# Mutating a minibinder against a PemK/MazF family toxin

The target is a PemK/MazF family toxin of a type II toxin-antitoxin system, from the Terrabacteria group.

Target sequence: MSIDIGGVYRVDFPNRGGGELYGPHYAVVLSDIDPGDHTLLVAPITSKKPGRKYRGGITLNTHKYQHHPRYDKCFVYIRKIQEVDSKRLTFDKVPRLSSDGQPLYDRNGRNLFYKKYTKIYQLDDTDLALLRNKIKQVIPFDW

Starting binder sequence: MLTEKQKEKLEKIRHEIWDNLDPIMAILFKLKDRVDSEEIIDIIEDLISDTLKAEIALDEIEF

Backbone model:
């Protein structure tokens, strides 16, 4: 199933035992899912609390994308981009059907399904442009 | 017709429910990582999906 670059999904970041961000977060998808190893690049999102300093990313107005957010602003941490396995995304199961519309099953009698990754919202063109420009600043490729 | 005080109470309840759903989501992912049974993993994945749907639905409710 396809995934949308610039889409926001819920991602469970693995606990790698170090200082890396971990646990469930909303996150912006930055790449397609690699067909060879099923991984993708994502940037985590956190709520911006008043009086706290946030560096290495962009600020989003949450009211553009959510109806009743807890906080007015959130932060996309470009500095904290991670590779994750697509299994770390939240998805719905879509039943696989035969040509005549009957459910398909594995050898253990369980329904076969496709994963439909749950997109929570999509960054608009303005925020995507801010994201692209900030990535260049955080990861300068003009060495 | 809801009063402004009733709307404020319902907004507080919305956010309290969200505060309860966040740790549930975290526990479900931790359990998924520690379980070897495909059947139990399938159940956990369904619960994760349902929890996210509840979060989205709470965001969409208008008072």
């Amino acid at each position: 199933m396809s995934i949308d670059i610039g889409g926001v999904y819920r991602v469970d970041f693995p606990n790698r035992g170090g200082g890396e961000l971990y646990g469930p977060h909303y996150a912006v998808v930055l790449s397609d899912i690699d067909p060879g190893d099923h991984t993708l690049l994502v940037a985590p999102i956190t709520s911006k609390k008043p009086g706290r300093k946030y560096r290495g990313g962009i600020t989003l107005n949450t009211h553009k994308y959510q109806h009743h957010p807890r906080y007015d602003k959130c932060f996309v941490y470009i500095r904290k981009i991670q590779e994750v396995d697509s299994k770390r995304l939240t998805f719905d199961k879509v039943p696989r059907l035969s040509s005549d519309g009957q459910p398909l099953y594995d050898r253990n009698g369980r329904n076969l399904f496709y994963k439909k990754y749950t997109k929570i919202y999509q960054l608009d063109d303005t925020d995507l442009a801010l994201l692209r420009n900030k990535i260049k600043q955080v990861i300068p490729f003009d060495w | 017709m809801l009063t402004e005080k009733q709307k404020e109470k319902l907004e507080k309840i919305r956010h309290e429910i969200w505060d309860n759903l966040d740790p549930i989501m975290a526990i479900l992912f931790k359990l998924k990582d520690r379980v070897d049974s495909e059947e139990i993993i399938d159940i956990i994945e369904d619960l994760i999906s349902d929890t996210l749907k509840a979060e989205i639905a709470l965001d969409e409710i208008e008072f």

All structures and binding outcomes described here are computed predictions, not measurements.

1. The first mutant changes the binder's second helix, with E to K at position 45 and I to H at position 48. E45 lies against target F91 and forms a salt bridge with target K93, while I48 rests on target T90. The mutant ranks far worse than the starting sequence, and its placement is uncertain. Lysine may repel target K93, and histidine may suit the spot less well than nonpolar isoleucine.

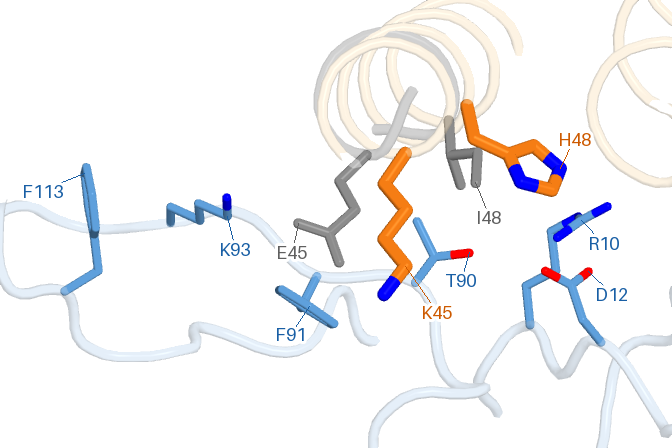
Mutations at binder positions 45 and 48 near target T90, F91 and K93, with old side chains gray, new ones orange and target residues blue. Each close-up shows one of several predicted models, with close polar atoms joined by dashes; the text counts only contacts that most of the models share.

2. Next come D to R at position 33, E to M at position 60 and E to K at position 62. D33, in the first helix, pairs with target R88 but sits near the like-charged target D12. E60 and E62 touch target H67 and H68, respectively. These mutations are predicted to diminish binding greatly, leaving no reliable docked structure. Losing acidic groups beside a largely basic surface is a plausible cause.

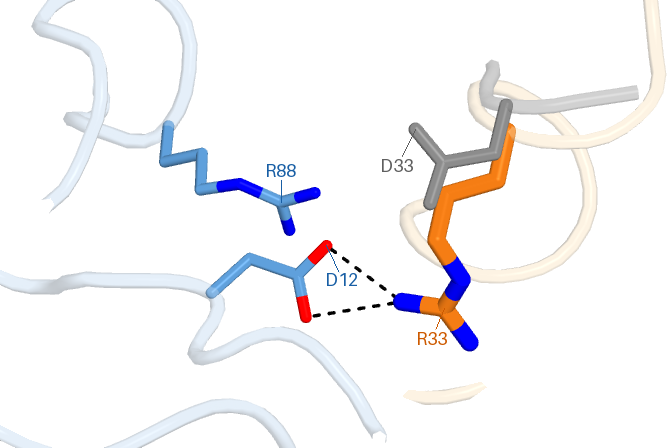
D to R at binder position 33, with target D12 and R88.

3. This mutant carries E to D at position 11 and M to L at position 25, both in the first helix. E11 grazes target H68, and M25 lies against target R10 and P24. The pair is predicted to boost binding, and the mutant becomes the parent sequence. D11 remains peripheral, while L25 touches only target R10. Leucine's lower flexibility might help, but the contacts do not explain the gain.

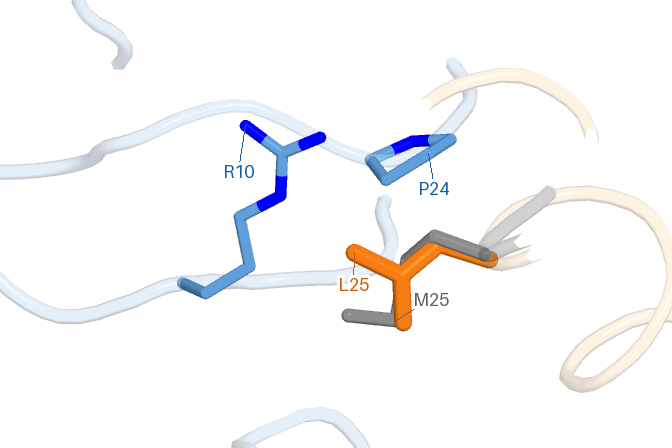
M to L at binder position 25, with target R10 and P24.

4. The mutations are H to R at position 15, I to V at position 61 and E to D at position 62. H15 hydrogen-bonds to the backbone of target H68 and touches target R70. The I61 backbone and E62 also bond to target H68. The mutant ranks worse. V61 and D62 keep their bonds, but R15 only brushes the target loop, and binder D22 loses a salt bridge to target R70. Arginine may be unwelcome beside another arginine.

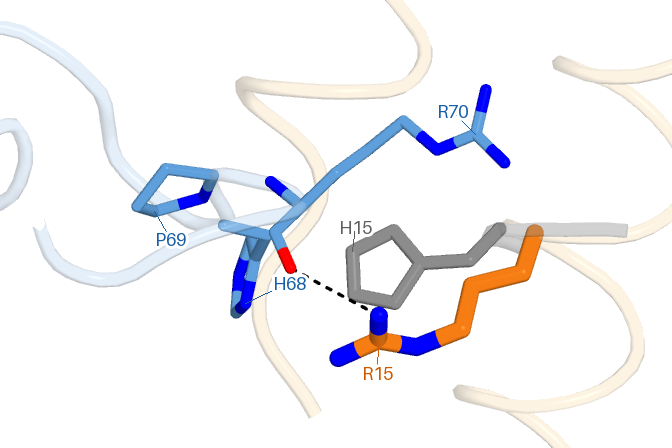
H to R at binder position 15, with target H68, P69 and R70.

5. Here the binder takes E to W at position 45 and E to T at position 60. The glutamates meet target F91 and K93, and target H67, respectively. The result ranks far worse. W45 touches both former partners but cannot form a salt bridge, and T60 scarcely reaches target H67. Binder I48 also leaves target T90, suggesting that the bulky ring disturbs the helix's seating.

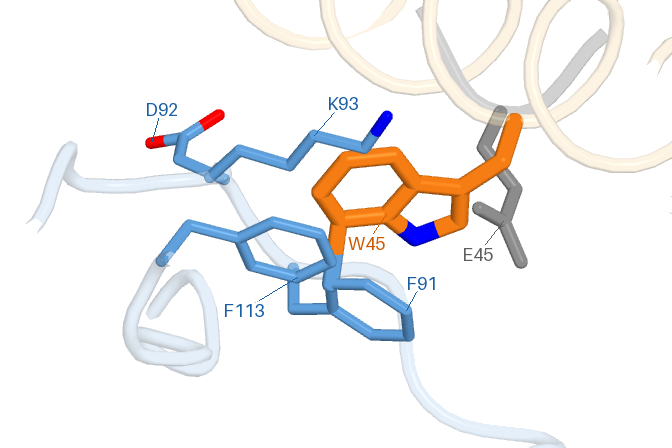
E to W at binder position 45, with target F91, D92 and K93.

6. Along the second helix, this mutant has E to W at position 38, D to E at position 46 and E to D at position 55. E38 and D46 form salt bridges with target R110 and K93, while E55 just reaches target R10. The combination is predicted to diminish binding sharply, and no dependable binding mode emerges. Tryptophan removes a charge, and the other swaps alter an acid's reach, so any of them could contribute.

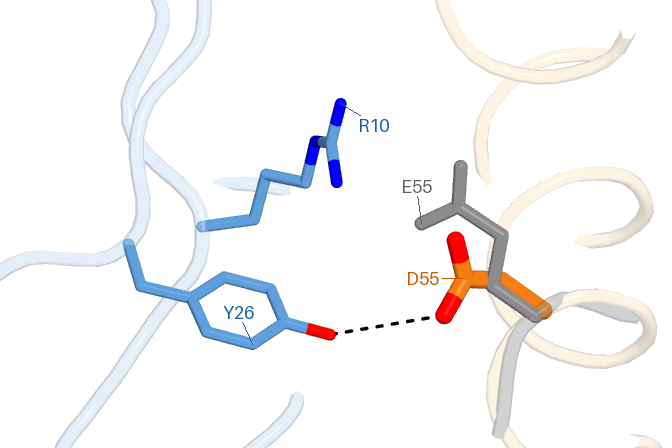
E to D at binder position 55, with target R10 and Y26.

7. K to R at position 32 accompanies D to Y at position 59. K32 hydrogen-bonds to the backbone of target K87. D59 nestles against target Q66 and H67 and bonds to the backbone of target H67 and H68. This mutant ranks far worse. R32 keeps its bond, whereas Y59 loses the side-chain bonds and lies against target H68 and P69. A small carboxylate probably fits this loop better than a large ring.

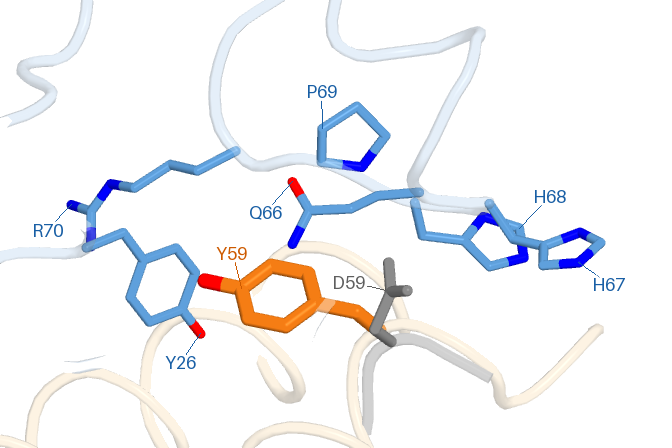
D to Y at binder position 59, with the target loop from Q66 to R70.

8. The mutations are R to K at position 34, L to V at position 52 and K to H at position 53. R34 has no lasting target contact, L52 sits against target R10, T90 and T118, and K53 pairs with target D92. Together they are predicted to boost binding, giving a new parent sequence. K34 stays clear, V52 keeps leucine's partners, and H53 both touches and hydrogen-bonds to target D92. Binder L25, F29 and I56 gain contact with target P24, T90 and I120, respectively. The smaller valine may let the helices settle closer, though its effect is not isolated.

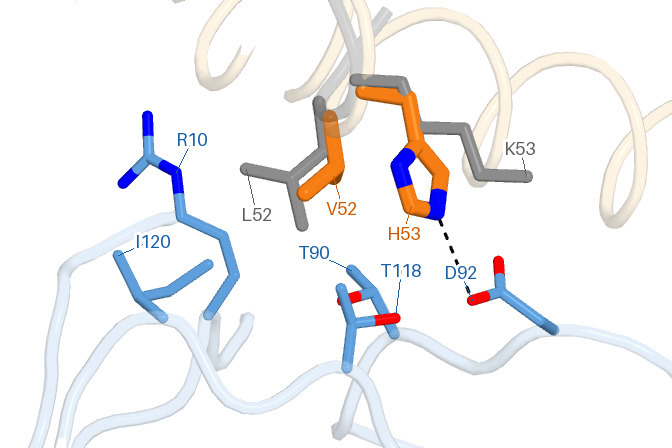
L to V at binder position 52 and K to H at position 53, with target R10, T90, D92, T118 and I120.

9. This mutant combines E to L at position 45 with E to Q at position 60. In the current parent, E45 rests on target F91 without a salt bridge, and E60 touches target H67. It ranks worse. L45 still meets target F91, but Q60 largely withdraws. Both mutations remove negative charge, which may weaken general attraction to the basic surface.

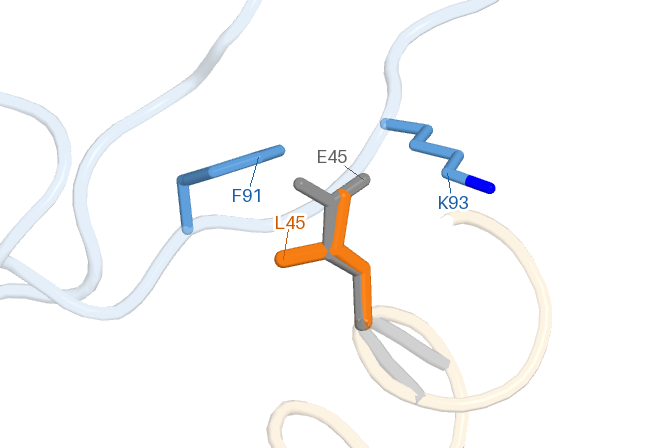
E to L at binder position 45, with target F91 and K93.

10. K to R at position 32 is joined by E to K at position 60 and E to D at position 62. K32 now only skims target K87 and F91, E60 touches target H67, and E62 bonds to target H68. Predicted binding is essentially unchanged, so the parent sequence stays. R32 bonds to the backbone of target K87, while K60 and D62 keep the same partners. Position 60 apparently need not be acidic, unless opposing effects cancel.

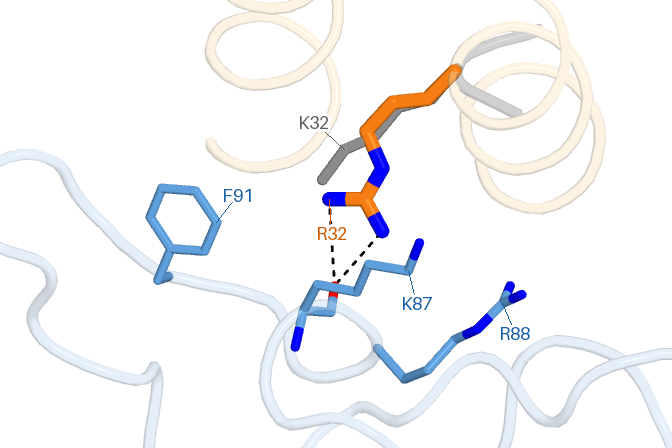
K to R at binder position 32, with target K87, R88 and F91.

11. N to S at position 20 is paired with K to R at position 32. N20 makes no steady contact, and K32 lightly touches target K87 and F91. The mutant ranks about level with the parent, which is retained. R32 again bonds to the backbone of target K87, but binder W18 and D22 lose target R70. Arginine thus seems tolerated at position 32, which points to the tyrosine as the liability in mutant 7.

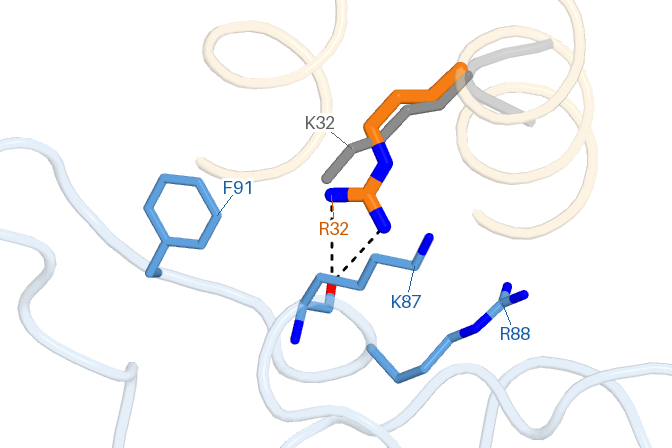
K to R at binder position 32, beside target K87, R88 and F91.

12. The next mutant has V to H at position 52, D to E at position 59 and E to K at position 60. V52 contacts target R10, T90 and T118, D59 grips the backbone of target H67 and H68, and E60 touches target H67. A large drop in binding is predicted. H52 keeps valine's partners, E59 loses the side-chain bond to the backbone of target H68, and K60 makes little contact. Since lysine was tolerated in mutant 10, histidine's polar bulk or glutamate's extra length is the likelier cause.

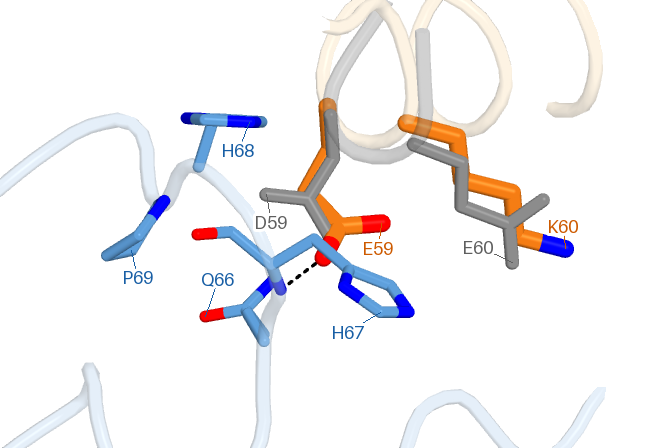
D to E at binder position 59 and E to K at position 60, with target Q66, H67, H68 and P69.

13. The binder receives E to Q at position 45 and I to T at position 56, where the old residues touch target F91 and I120, respectively. The mutant ranks far worse. Both contacts persist, although binder D59 loosens its hold on the target loop. Lost charge at position 45 or a less hydrophobic partner for target I120 could be responsible.

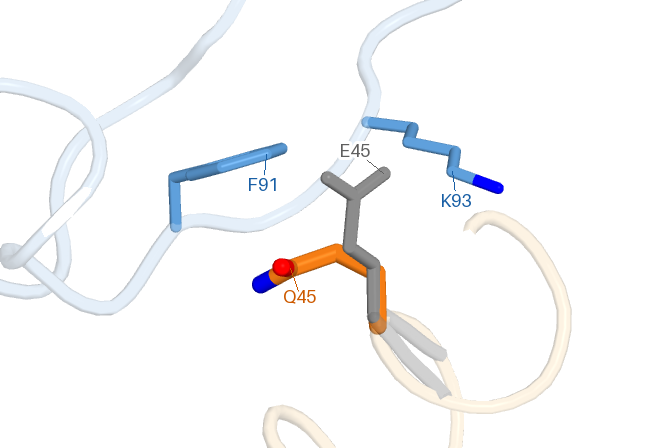
E to Q at binder position 45, with target F91 and K93.

14. The first helix takes R to K at position 14, W to Y at position 18 and D to S at position 22. R14 touches target H68, W18 lies against target R70, and D22 bridges target R10 and R70. These mutations are predicted to diminish binding severely. K14 gains a bond to the backbone of target H67, but Y18 only grazes target Y26, and S22 merely hydrogen-bonds to target R10. Target R70 loses both an aromatic partner and a countercharge, a likely cost.

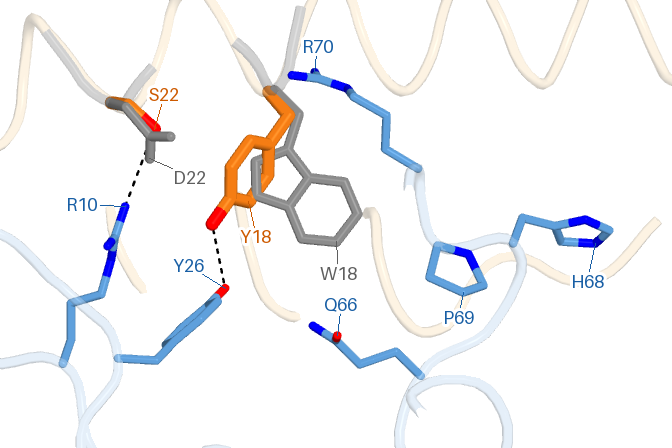
W to Y at binder position 18 and D to S at position 22, with target R10, Y26, H68 and R70.

15. This mutant has D to E at position 19, E to A at position 39 and E to G at position 60. D19 pairs with target R70, E39 brushes target R110, and E60 touches target H67. It ranks worse. E19 loses the salt bridge despite keeping its charge, A39 stays marginal, and G60 leaves target H67. Aspartate's length may matter at position 19, and glycine may also fray the helix end.

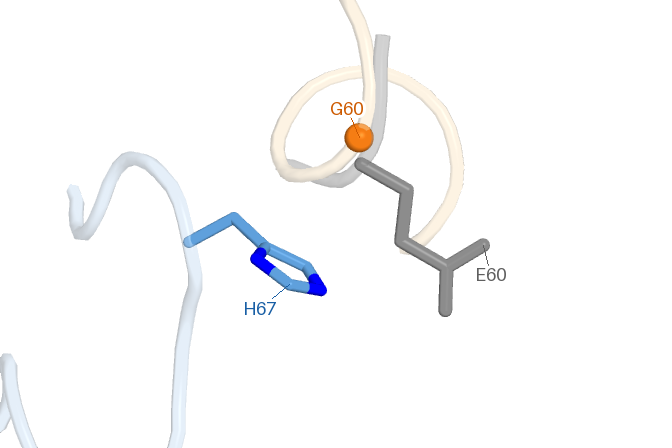
E to G at binder position 60, with target H67.

16. R to Q at position 14 comes with D to Q at position 46. R14 rests on target H68, and D46 forms a salt bridge with target K93. The pair is predicted to diminish binding. Q14 keeps its contact, but Q46 has no stable partner, and binder D42 loses a backbone hydrogen bond to target K93. The weakened hold on that lysine is the simplest explanation.

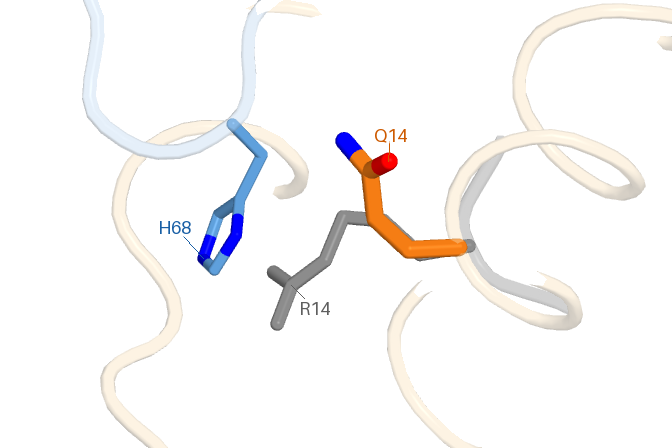
R to Q at binder position 14, with target H68.

17. The mutations are F to Y at position 29, K to R at position 32 and D to E at position 59. F29 lies against target D12 and T90, K32 skims target K87 and F91, and D59 bonds to the target loop's backbone. The mutant ranks far worse. Y29 gains a hydrogen bond to target T90, and R32 bonds to the backbone of target K87 but approaches the like-charged target R88. E59 turns toward target Y26 and Q66. As in mutant 12, the longer acid seems unable to reproduce aspartate's grip.

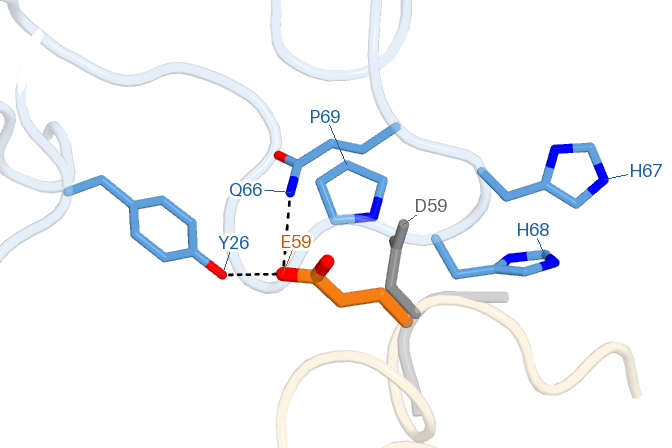
D to E at binder position 59, with target Y26, Q66, H67 and H68.

The best design is mutant 8, which carries D11, L25, K34, V52 and H53. It ranks far better than the starting sequence, and its interface is predicted with confidence.

Final binder sequence: MLTEKQKEKLDKIRHEIWDNLDPILAILFKLKDKVDSEEIIDIIEDLISDTVHAEIALDEIEF

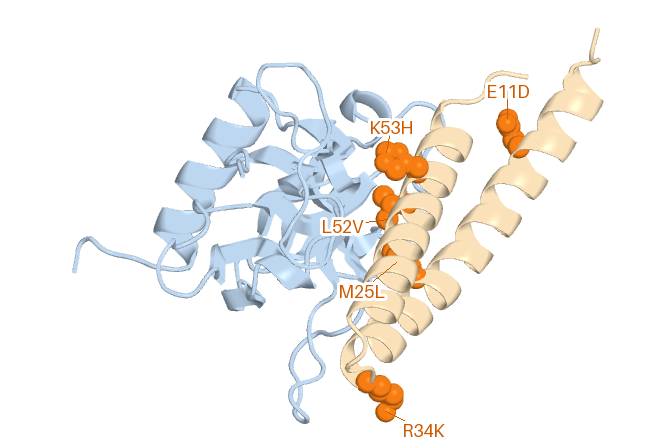
The final complex, with the target pale blue, the binder pale orange and side chains that differ from the start shown as orange spheres.

The predictions favor a binder that meets this target's basic residues with well-placed acids. Binder D19 and D22 serve target R70, D22 and E55 serve target R10, D33 serves target R88, and E38, D42 and D46 cover target R110 and K93. Glutamate is favored at position 45, where every replacement appears in a lower-ranking mutant. At the target's H67–H68 loop, the preference is for the short aspartate at position 59, supported by H15, with W18 against target R70.

Between these polar anchors, the predictions favor nonpolar side chains at binder positions 25, 29, 48, 52 and 56, facing target P24, T90, T118 and I120. Compact V52 together with H53 beside target D92 is the preferred combination. Positions 20, 32, 60 and 62 tolerate some substitutions. Because the mutations come in groups, individual preferences remain inferences, but they argue against removing the anchoring acids, lengthening D19 or D59, adding bulk at positions 45, 52 or 59, and placing arginine at positions 15 or 33 beside the target's own arginines.